# An antibody Fv against a PqqD family protein

The starting design was an antibody Fv modelled on a PqqD family protein from Thermoprotei, lying across the target's strands and neighbouring loops.

Target sequence: MSEEHTADTGAKSRYEEIRALKPLRQGTFLGEEGEKFYVAKSEEEVYELSPLAYYIWLLCDGEHTVEDVANTISSEVNMPLEDIVEPLVEVLESLHGAQLVVY

Starting design: VH: QVQLVQSGAEVKKPGASVKVSCKASGYTVTTYALNWVRQATGQGLEWMGWILVNNGKTGYAQKFQGRVTMTRNTSISTAYMELSSLRSEDTAVYYCARLHFDENGNVKEYWGQGTTVTVSS VL: QSVLTQPPSVSAAPGQKVTISCSGSSSNTRGGEFSWYQQLPGTAPKLLIYDNNKRASGIPDRFSGSKSGTSATLGITGLQTGDEADYYCGTWGGPYGRGFVFGGGTKLTVL

Backbone model:
């Protein structure tokens, strides 16, 4: 089964499509409990975010590109950009699918 | 219209516990965050913690960890904050506060009227 | 002291503009969103601004908020005597912080 190869190819291709876009977070932060972070879009739409998803969500300020966000994370965790791109895209697409980020 | 009505004033001795209630009315949605904030006379606001009412998850300020417990009873739309091992420094007005989203998605925050807790020997 | 620093007091005449600053540090405010609260004498606080620059429902547009780095600013134009109050900033501590933190508060006097 070659699913890991497909995921890597898909994430890198998707990154090139979105790297110049300026993602803007949606929703209002409610609070944290342990390693869980809660964001609401309405009374009925409350989302639980991982620490990484919350961190990325906060970086999505509408003024920085996806590439800027990748570089920020790379610098803060002291890892090469190529190691950041796949997890960043995965999280961004999950946030975008939930409409917690818009491009 | 959301209203938060808190229990009445309390006078306690050092070492006792206090449990303040906060009842929500005029509201049918049970998924919301409720925050507890206190304010000693002439002092600023101090966040104590929060509870996500639908599932009971809580987060407490480090200062109160081990002394505060926040709970709720969703069947009567009431949340509780219990503070144990009271000291004179715990004398304050205690507030509950809740976010509300209007029909356009804009936020408004509702605050209870406050509950005065006096800790004296 | 509070980890969010506000001036203890500010003053301005009716009709004027005033700004209130709120200074944090990267360890306590990295990535967090700022809120602003008004507390009139003898009353519970009221949310004015959330998510750095969004006005809460029912708040007039003469109240504004902004964030730059780890610092936030509340702006009030067209000052009215009824604006005389204590003002607090607040923010969540971000990935490293635990919980919400209020600033020390600023007393606004309208002279």
């Amino acid at each position: 089964m070659s699913e890991e190869h497909t995921a890597d190819t898909g994430a890198k291709s998707r990154y090139e499509e979105i790297r110049a876009l300026k993602p803007l977070r949606q929703g209002t932060f409610l609070g944290e409990e342990g390693e869980k972070f809660y964001v609401a879009k309405s009374e009925e739409e409350v989302y639980e975010l991982s620490p990484l998803a919350y961190y990325i969500w906060l970086l999505c300020d509408g003024e920085h590109t996806v590439e800027d966000v990748a570089n920020t994370i790379s610098s803060e965790v002291n890892m090469p950009l190529e190691d950041i791109v796949e997890p960043l895209v995965e999280v961004l697409e999950s946030l975008h699918g939930a409409q917690l980020v818009v491009y | 219209q959301v209203q938060l009505v808190q229990s009445g004033a309390e006078v306690k001795k050092p070492g006792a516990s206090v449990k303040v209630s906060c009842k929500a009315s005029g509201y049918t949605v049970t998924t919301y965050a409720l925050n507890w904030v206190r304010q000693a006379t002439g002092q600023g606001l101090e966040w104590m913690g929060w509870i996500l009412v639908n599932n009971g998850k809580t987060g407490y300020a480090q200062k109160f960890q081990g002394r505060v417990t926040m709970t709720r009873n969703t069947s009567i739309s009431t949340a509780y904050m219990e503070l144990s091992s009271l000291r004179s420094e715990d004398t304050a007005v205690y507030y509950c506060a809740r976010l509300h989203f209007d029909e356009n998605g804009n936020v408004k925050e509702y605050w209870g009227q406050g509950t005065t807790v006096t800790v004296s020997s | 002291q509070s980890v969010l620093t506000q001036p203890p007091s500010v003053s301005a005449a009716p009709g004027q503009k005033v700004t209130i600053s709120c200074s944090g540090s990267s360890s306590n405010t990295r990535g967090g969103e700022f809120s602003w609260y008004q507390q009139l004498p003898g009353t519970a606080p009221k949310l004015l601004i959330y998510d750095n620059n969004k006005r809460a429902s029912g708040i007039p547009d003469r109240f504004s908020g902004s964030k730059s780095g780890t610092s936030a600013t509340l702006g009030i134009t067209g000052l009215q005597t009824g604006d005389e109050a204590d003002y607090y900033c607040g923010t969540w501590g971000g990935p490293y912080g635990r919980g919400f933190v209020f600033g020390g508060g600023t007393k606004l006097t309208v002279l």

All structures and binding outcomes here were computed, not measured. Numbering is sequential along each chain, and three-letter residues without a chain label belong to the target.

Heavy-chain Trp50 lay against the strands, while heavy-chain His100 and Phe101 met a target loop at Glu43. Light-chain Trp92 covered Phe29, and light-chain Glu33 paired with Arg25. Each mutant was made from, and compared with, the best design so far, called the reference.

## The strands and the Arg25 loop

The first mutant changed heavy-chain tryptophan 50 to isoleucine. The indole had rested on Gly31, Glu32 and Tyr38 and hydrogen-bonded to the Glu32 backbone. With this change, the binder was predicted to rank far below the reference. No reliable pose emerged, plausibly because isoleucine offered neither a flat ring nor a side-chain donor.

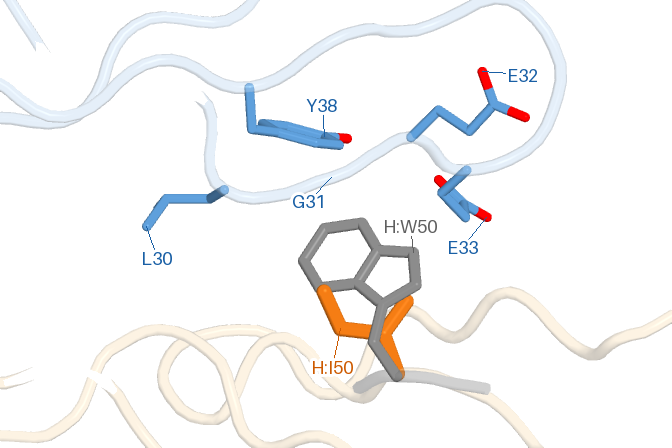
Heavy-chain tryptophan 50 (gray) to isoleucine (orange), with target Leu30 to Glu33 and Tyr38 (blue). In every panel, a dashed line is a polar contact in that particular model; only those that persist from model to model count as bonds in the text.

Light-chain glutamate 33, salt-bridged to Arg25, was changed to tryptophan. If this change were made, the model indicated, binding would be severely compromised. The ring reached Arg25, Phe29, Trp57 and Leu58, but the added packing apparently could not replace the charge.

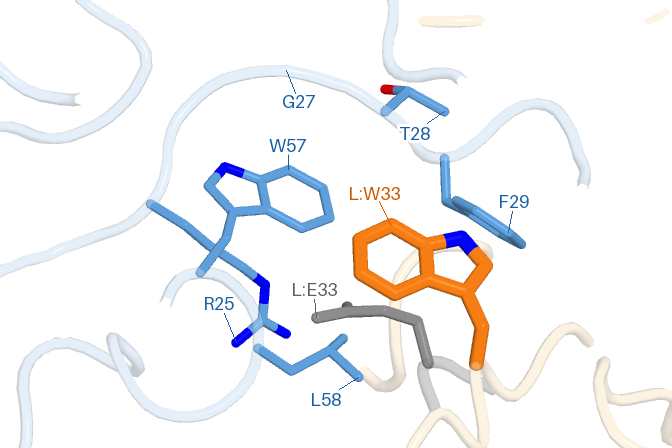
Light-chain glutamate 33 to tryptophan, near target Arg25, Phe29, Trp57 and Leu58.

Heavy-chain arginine 98 to glutamine came with light-chain glutamate 33 to methionine, tyrosine 50 to alanine and glycine 99 to arginine. The arginine had lacked a steady partner, the glutamate had held Arg25, and the others had grazed Thr28 and Glu32, respectively. This mutant's predicted engagement faded sharply. No dependable pose remained to show which change was responsible.

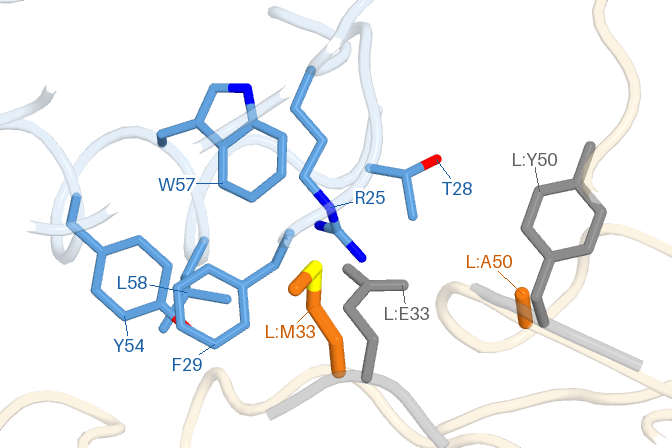
Light-chain glutamate 33 to methionine and tyrosine 50 to alanine, near target Arg25 and Thr28.

## Phe29 and the Glu43 loop

Heavy-chain histidine 100 to asparagine was paired with light-chain tryptophan 92 to valine. The histidine had hydrogen-bonded to Glu43, and the tryptophan had covered Phe29, Gly31 and Glu32. The modelled hold was much weaker. Asparagine only brushed Glu43, valine kept just Phe29, and heavy-chain Phe101 lost its backbone bond to Glu43, so either patch could have contributed.

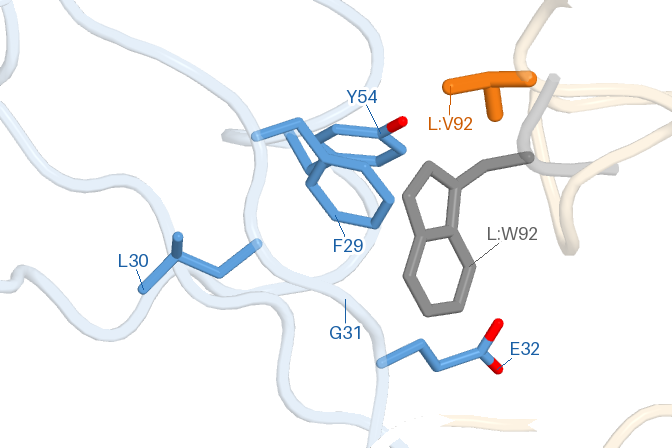
Light-chain tryptophan 92 to valine, near target Phe29, Gly31 and Glu32.

Next came heavy-chain threonine 58 to lysine, phenylalanine 101 to leucine and glutamate 103 to aspartate, with light-chain tryptophan 92 to tyrosine over Phe29. The phenylalanine had spanned Thr28, Ala40, Ser42 and Glu43; the threonine had grazed Glu33, and the glutamate had no steady partner. In silico, affinity rose, and this mutant became the reference. Leucine rested on Ser42 and tyrosine on Phe29, while heavy-chain Trp50 gained Leu30, heavy-chain Leu99 gained Thr28 and light-chain Asp51 salt-bridged to Arg25. The smaller side chains may together have let the Fv settle better.

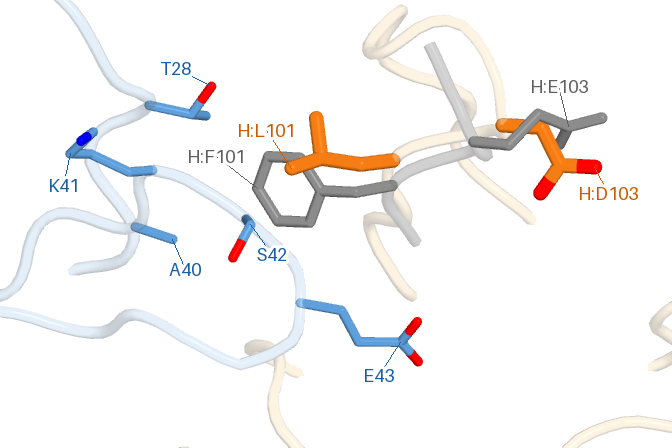
Heavy-chain phenylalanine 101 to leucine and glutamate 103 to aspartate, near target Ala40 to Glu43.

Heavy-chain tyrosine 32, without a steady contact, was changed to leucine. With leucine, the binder was predicted to rank above the reference, and the change was kept. Leucine lay against Glu43, and heavy-chain Lys57 gained contact with target Glu33. The branched side chain probably fitted beside the loop better than the ring had.

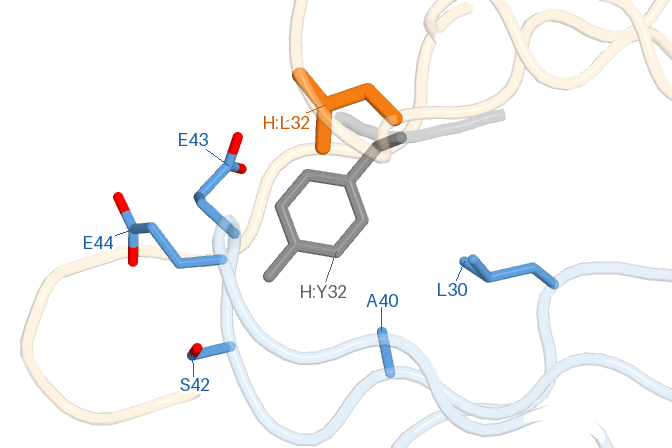
Heavy-chain tyrosine 32 to leucine, near target Leu30 and Glu43.

## Glu63 and the strand face

Heavy-chain asparagine 55 and light-chain asparagine 53, neither in steady contact, were both changed to lysine. If these changes were made, binding would be expected to improve, and both were carried forward. Light-chain Lys53 formed a salt bridge with Glu63, while heavy-chain Lys55 stayed free and the heavy-chain Lys58 backbone bonded to target Glu33. Positive charge plausibly suited this acidic surface, although neither lysine was tested alone.

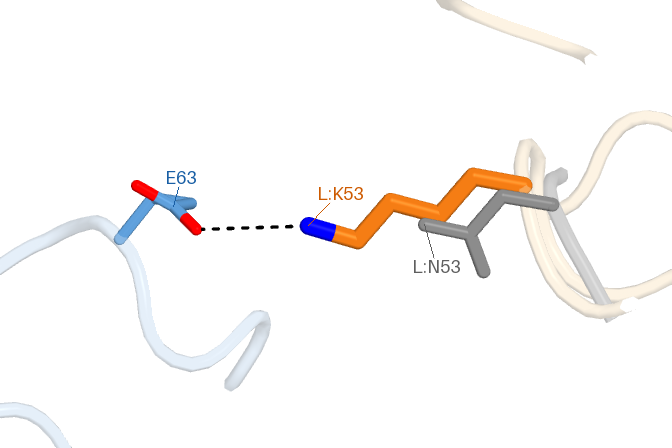
Light-chain asparagine 53 to lysine, near target Glu63.

Heavy-chain valine 29 to arginine, leucine 32 to tyrosine and tryptophan 50 to histidine accompanied light-chain asparagine 52 to aspartate. The leucine had touched Leu30 and Glu43, and the tryptophan the strands; the others had touched little. Computed engagement faded greatly. Arginine reached Glu43 and aspartate paired with Arg25, but histidine, though still bonded to the Glu32 backbone, missed Leu30 and Tyr38. Heavy-chain Arg98 and His100 also released Glu43, and these losses probably outweighed the gains.

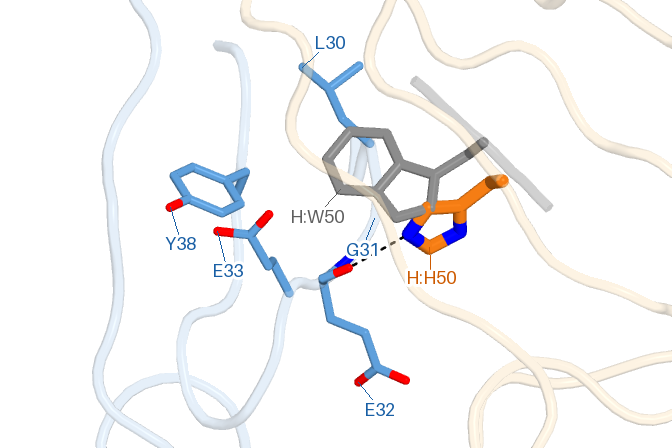
Heavy-chain tryptophan 50 to histidine, near target Leu30, Glu32 and Tyr38.

Heavy-chain leucine 32 to valine, tryptophan 50 to phenylalanine and lysine 57 to aspartate were combined with light-chain arginine 30 to isoleucine. The leucine and tryptophan had shared Leu30, the lysine had touched Glu33 and Tyr38, and the arginine had paired with Glu32 while lying on Tyr54 and Leu58. The predicted hold was far weaker. Valine kept leucine's contacts, but phenylalanine and isoleucine lost the polar bonds to Glu32, and aspartate approached the like-charged Glu48. Any of these costs could have mattered.

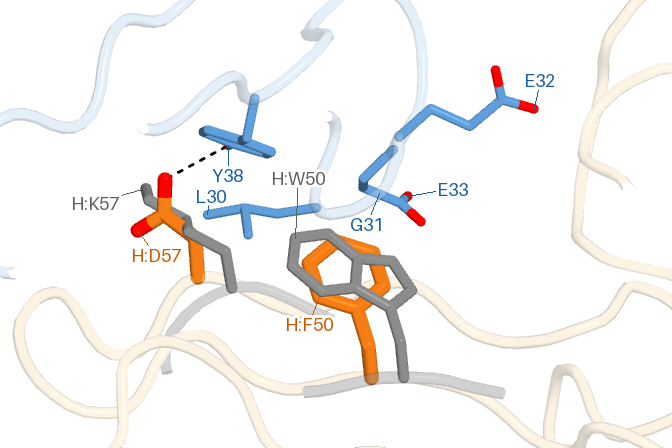
Heavy-chain tryptophan 50 to phenylalanine and lysine 57 to aspartate, near target Glu32, Glu33 and Tyr38.

## The Glu43 rim and the helix

Heavy-chain valine 29 to asparagine and threonine 31 to arginine replaced a free residue and one that grazed Glu43. In silico, affinity was essentially unaltered, and the reference stood. Arginine reached Glu44, perhaps offsetting the lost salt bridge between heavy-chain Arg98 and target Glu43.

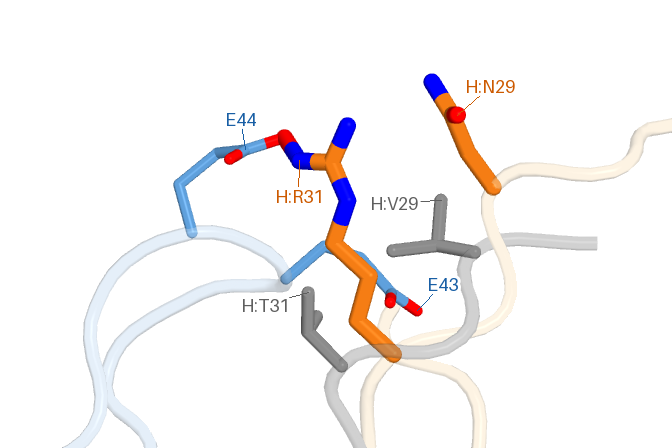
Heavy-chain valine 29 to asparagine and threonine 31 to arginine, near target Glu43 and Glu44.

Heavy-chain valine 29 to isoleucine and arginine 98 to histidine came with light-chain glutamate 33 to proline and tyrosine 92 to leucine. The valine had been free, while the arginine had held Glu43, the glutamate Trp57 and Leu58, and the tyrosine Phe29. With these changes, the binder was predicted to rank below the reference. Leucine added Tyr54, but histidine lost the salt bridge, proline lost Trp57 and light-chain Arg30 left the helix, all plausible causes.

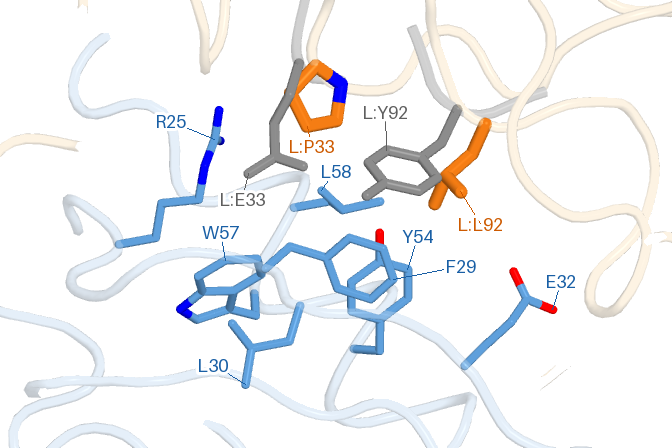
Light-chain glutamate 33 to proline and tyrosine 92 to leucine, near target Phe29, Tyr54 and Leu58.

Heavy-chain threonine 31 to aspartate, leucine 32 to alanine and glycine 105 to threonine joined light-chain tyrosine 92 to arginine. The leucine had touched Leu30 and Glu43, the tyrosine Phe29, and the others little. If these changes were made, predicted binding would suffer heavily. Arginine kept Phe29, but the pose shifted and light-chain Arg30 lost Glu32 and Tyr54. Alanine made no steady contact, probably being too short.

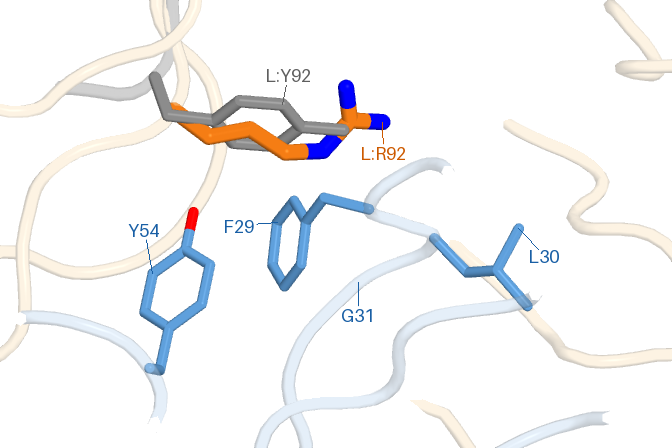
Light-chain tyrosine 92 to arginine, near target Phe29 and Tyr54.

Heavy-chain leucine 32 to isoleucine, beside Leu30 and Glu43, was paired with light-chain aspartate 51 to tyrosine, at the salt bridge to Arg25. Modelled engagement faded. Isoleucine kept leucine's contacts and tyrosine bonded to Thr28, but the Arg25 bridge disappeared, as did that from heavy-chain Arg98 to target Glu43. The lost charge pairs were the likeliest explanation.

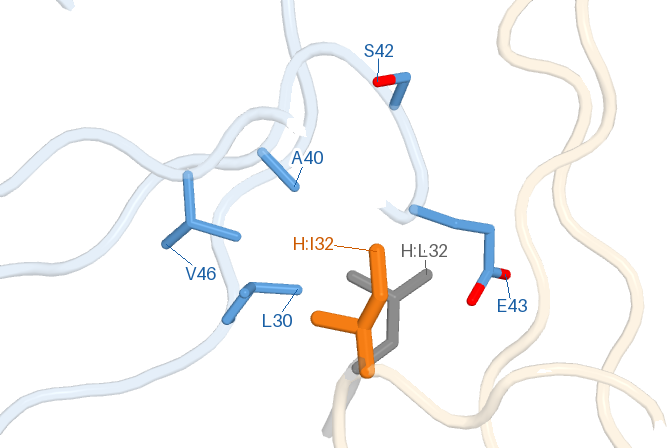
Heavy-chain leucine 32 to isoleucine, near target Leu30 and Glu43.

## Along the strand from Thr28 to Glu33

Light-chain glycine 99, which skimmed Glu32, was changed to threonine. The computed hold was much weaker. Threonine found no partner, and although light-chain Arg98 reached Glu32, light-chain Arg30 lost Glu32, Tyr54 and Leu58. Glycine may have allowed a loop shape that left room for those contacts.

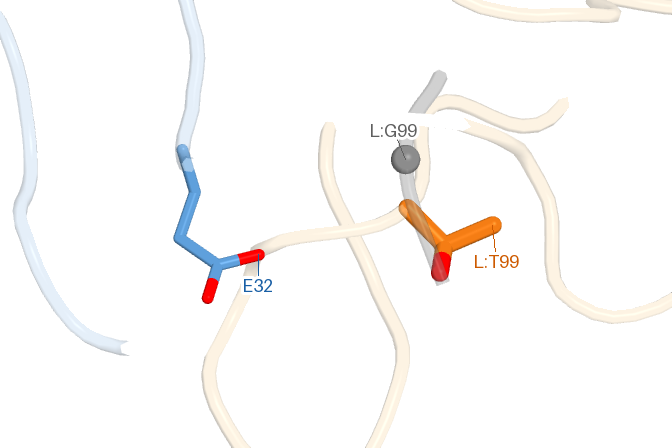
Light-chain glycine 99 to threonine, near target Glu32.

Heavy-chain lysine 58, whose backbone bonded to Glu33, was changed to asparagine. In silico, affinity stayed about the same, and lysine was retained. Asparagine merely brushed Glu33, but a new backbone bond from light-chain Gly99 to target Glu32 may have compensated.

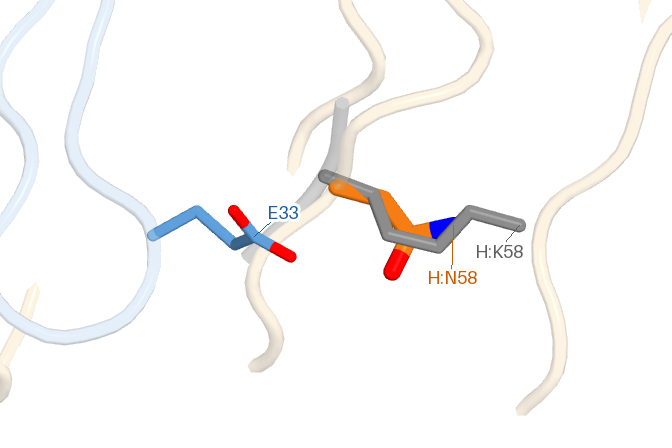
Heavy-chain lysine 58 to asparagine, near target Glu33.

Heavy-chain valine 29 to phenylalanine, threonine 31 to serine and histidine 100 to leucine accompanied light-chain glutamate 33 to proline. Only the histidine, on Glu43, and the glutamate, on Trp57 and Leu58, had made firm contacts. With these changes, the binder's predicted rank fell below the reference. Proline kept only Leu58, the Glu43 hydrogen bonds vanished and light-chain Arg30 lost its salt bridge, suggesting a loss of polar anchoring.

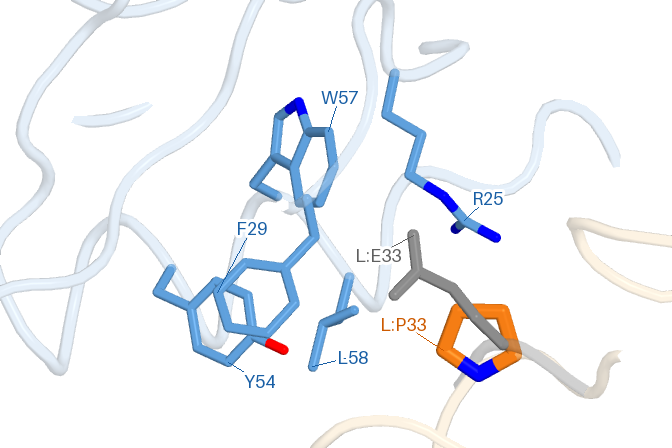
Light-chain glutamate 33 to proline, near target Trp57 and Leu58.

Heavy-chain leucine 32 to tyrosine, tryptophan 50 to alanine and leucine 52 to glutamine came with light-chain glycine 32 to threonine. The first had touched Leu30 and Glu43 and the second the strands, while the others made glancing contacts. If these changes were made, binding would be expected to deteriorate greatly. The model found no reliable pose; removing the indole was a plausible cause, given the earlier isoleucine mutant at that position.

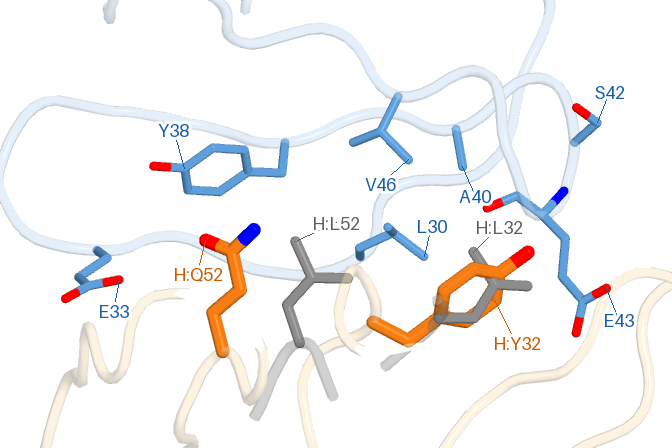
Heavy-chain leucine 32 to tyrosine and leucine 52 to glutamine, near target Leu30, Tyr38 and Glu43.

Heavy-chain leucine 99 to glycine was paired with light-chain asparagine 52 to tryptophan. The leucine had rested on Thr28, and the asparagine had grazed Arg25. Predicted engagement fell steeply. Tryptophan reached Glu63, but glycine made no steady contact, and the heavy chain lost links to Glu33, Ala40 and Glu43. The leucine may have braced its loop.

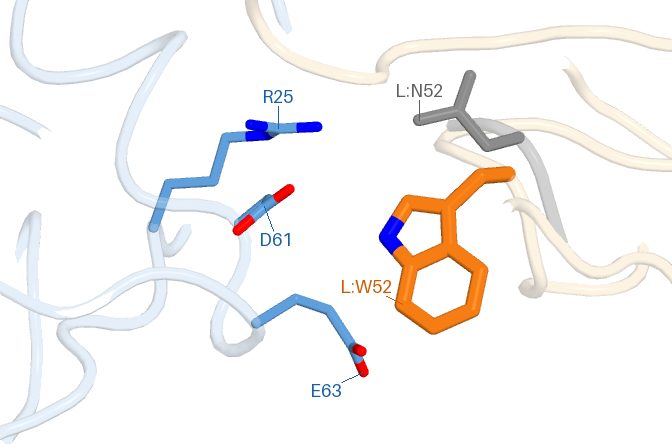
Light-chain asparagine 52 to tryptophan, near target Arg25, Asp61 and Glu63.

## The whole interface

The best design carried heavy-chain Leu32, Lys55, Lys58, Leu101 and Asp103 with light-chain Lys53 and Tyr92. It was predicted to bind far better than the start, with a confidently modelled interface.

Final design: VH: QVQLVQSGAEVKKPGASVKVSCKASGYTVTTLALNWVRQATGQGLEWMGWILVNKGKKGYAQKFQGRVTMTRNTSISTAYMELSSLRSEDTAVYYCARLHLDDNGNVKEYWGQGTTVTVSS VL: QSVLTQPPSVSAAPGQKVTISCSGSSSNTRGGEFSWYQQLPGTAPKLLIYDNKKRASGIPDRFSGSKSGTSATLGITGLQTGDEADYYCGTYGGPYGRGFVFGGGTKLTVL

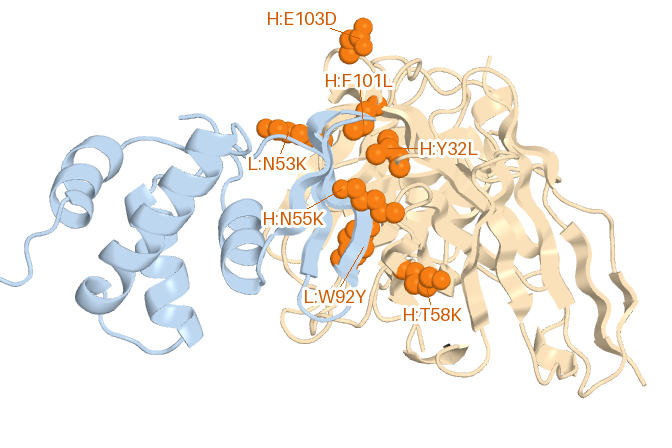
The final complex, with the target pale blue, the binder pale orange and the changed side chains as orange spheres.

On the strands, the predictions favored tryptophan at heavy-chain 50, combining a broad ring with a donor to the Glu32 backbone. From Thr28 to the Glu43 loop they favored leucines at heavy-chain 32, 99 and 101, with heavy-chain Arg98 and His100 as polar partners for the glutamate. In the light chain they favored an aromatic residue at 92 over Phe29 and complementary charges: arginine 30 for Glu32, aspartate 51 for Arg25 and lysine 53 for Glu63. Many of these preferences rested on combined changes. The clearest things to avoid, each predicted to be costly on its own, were an aliphatic replacement for heavy-chain Trp50, a bulky neutral ring in place of light-chain Glu33, and a branched side chain in place of light-chain Gly99.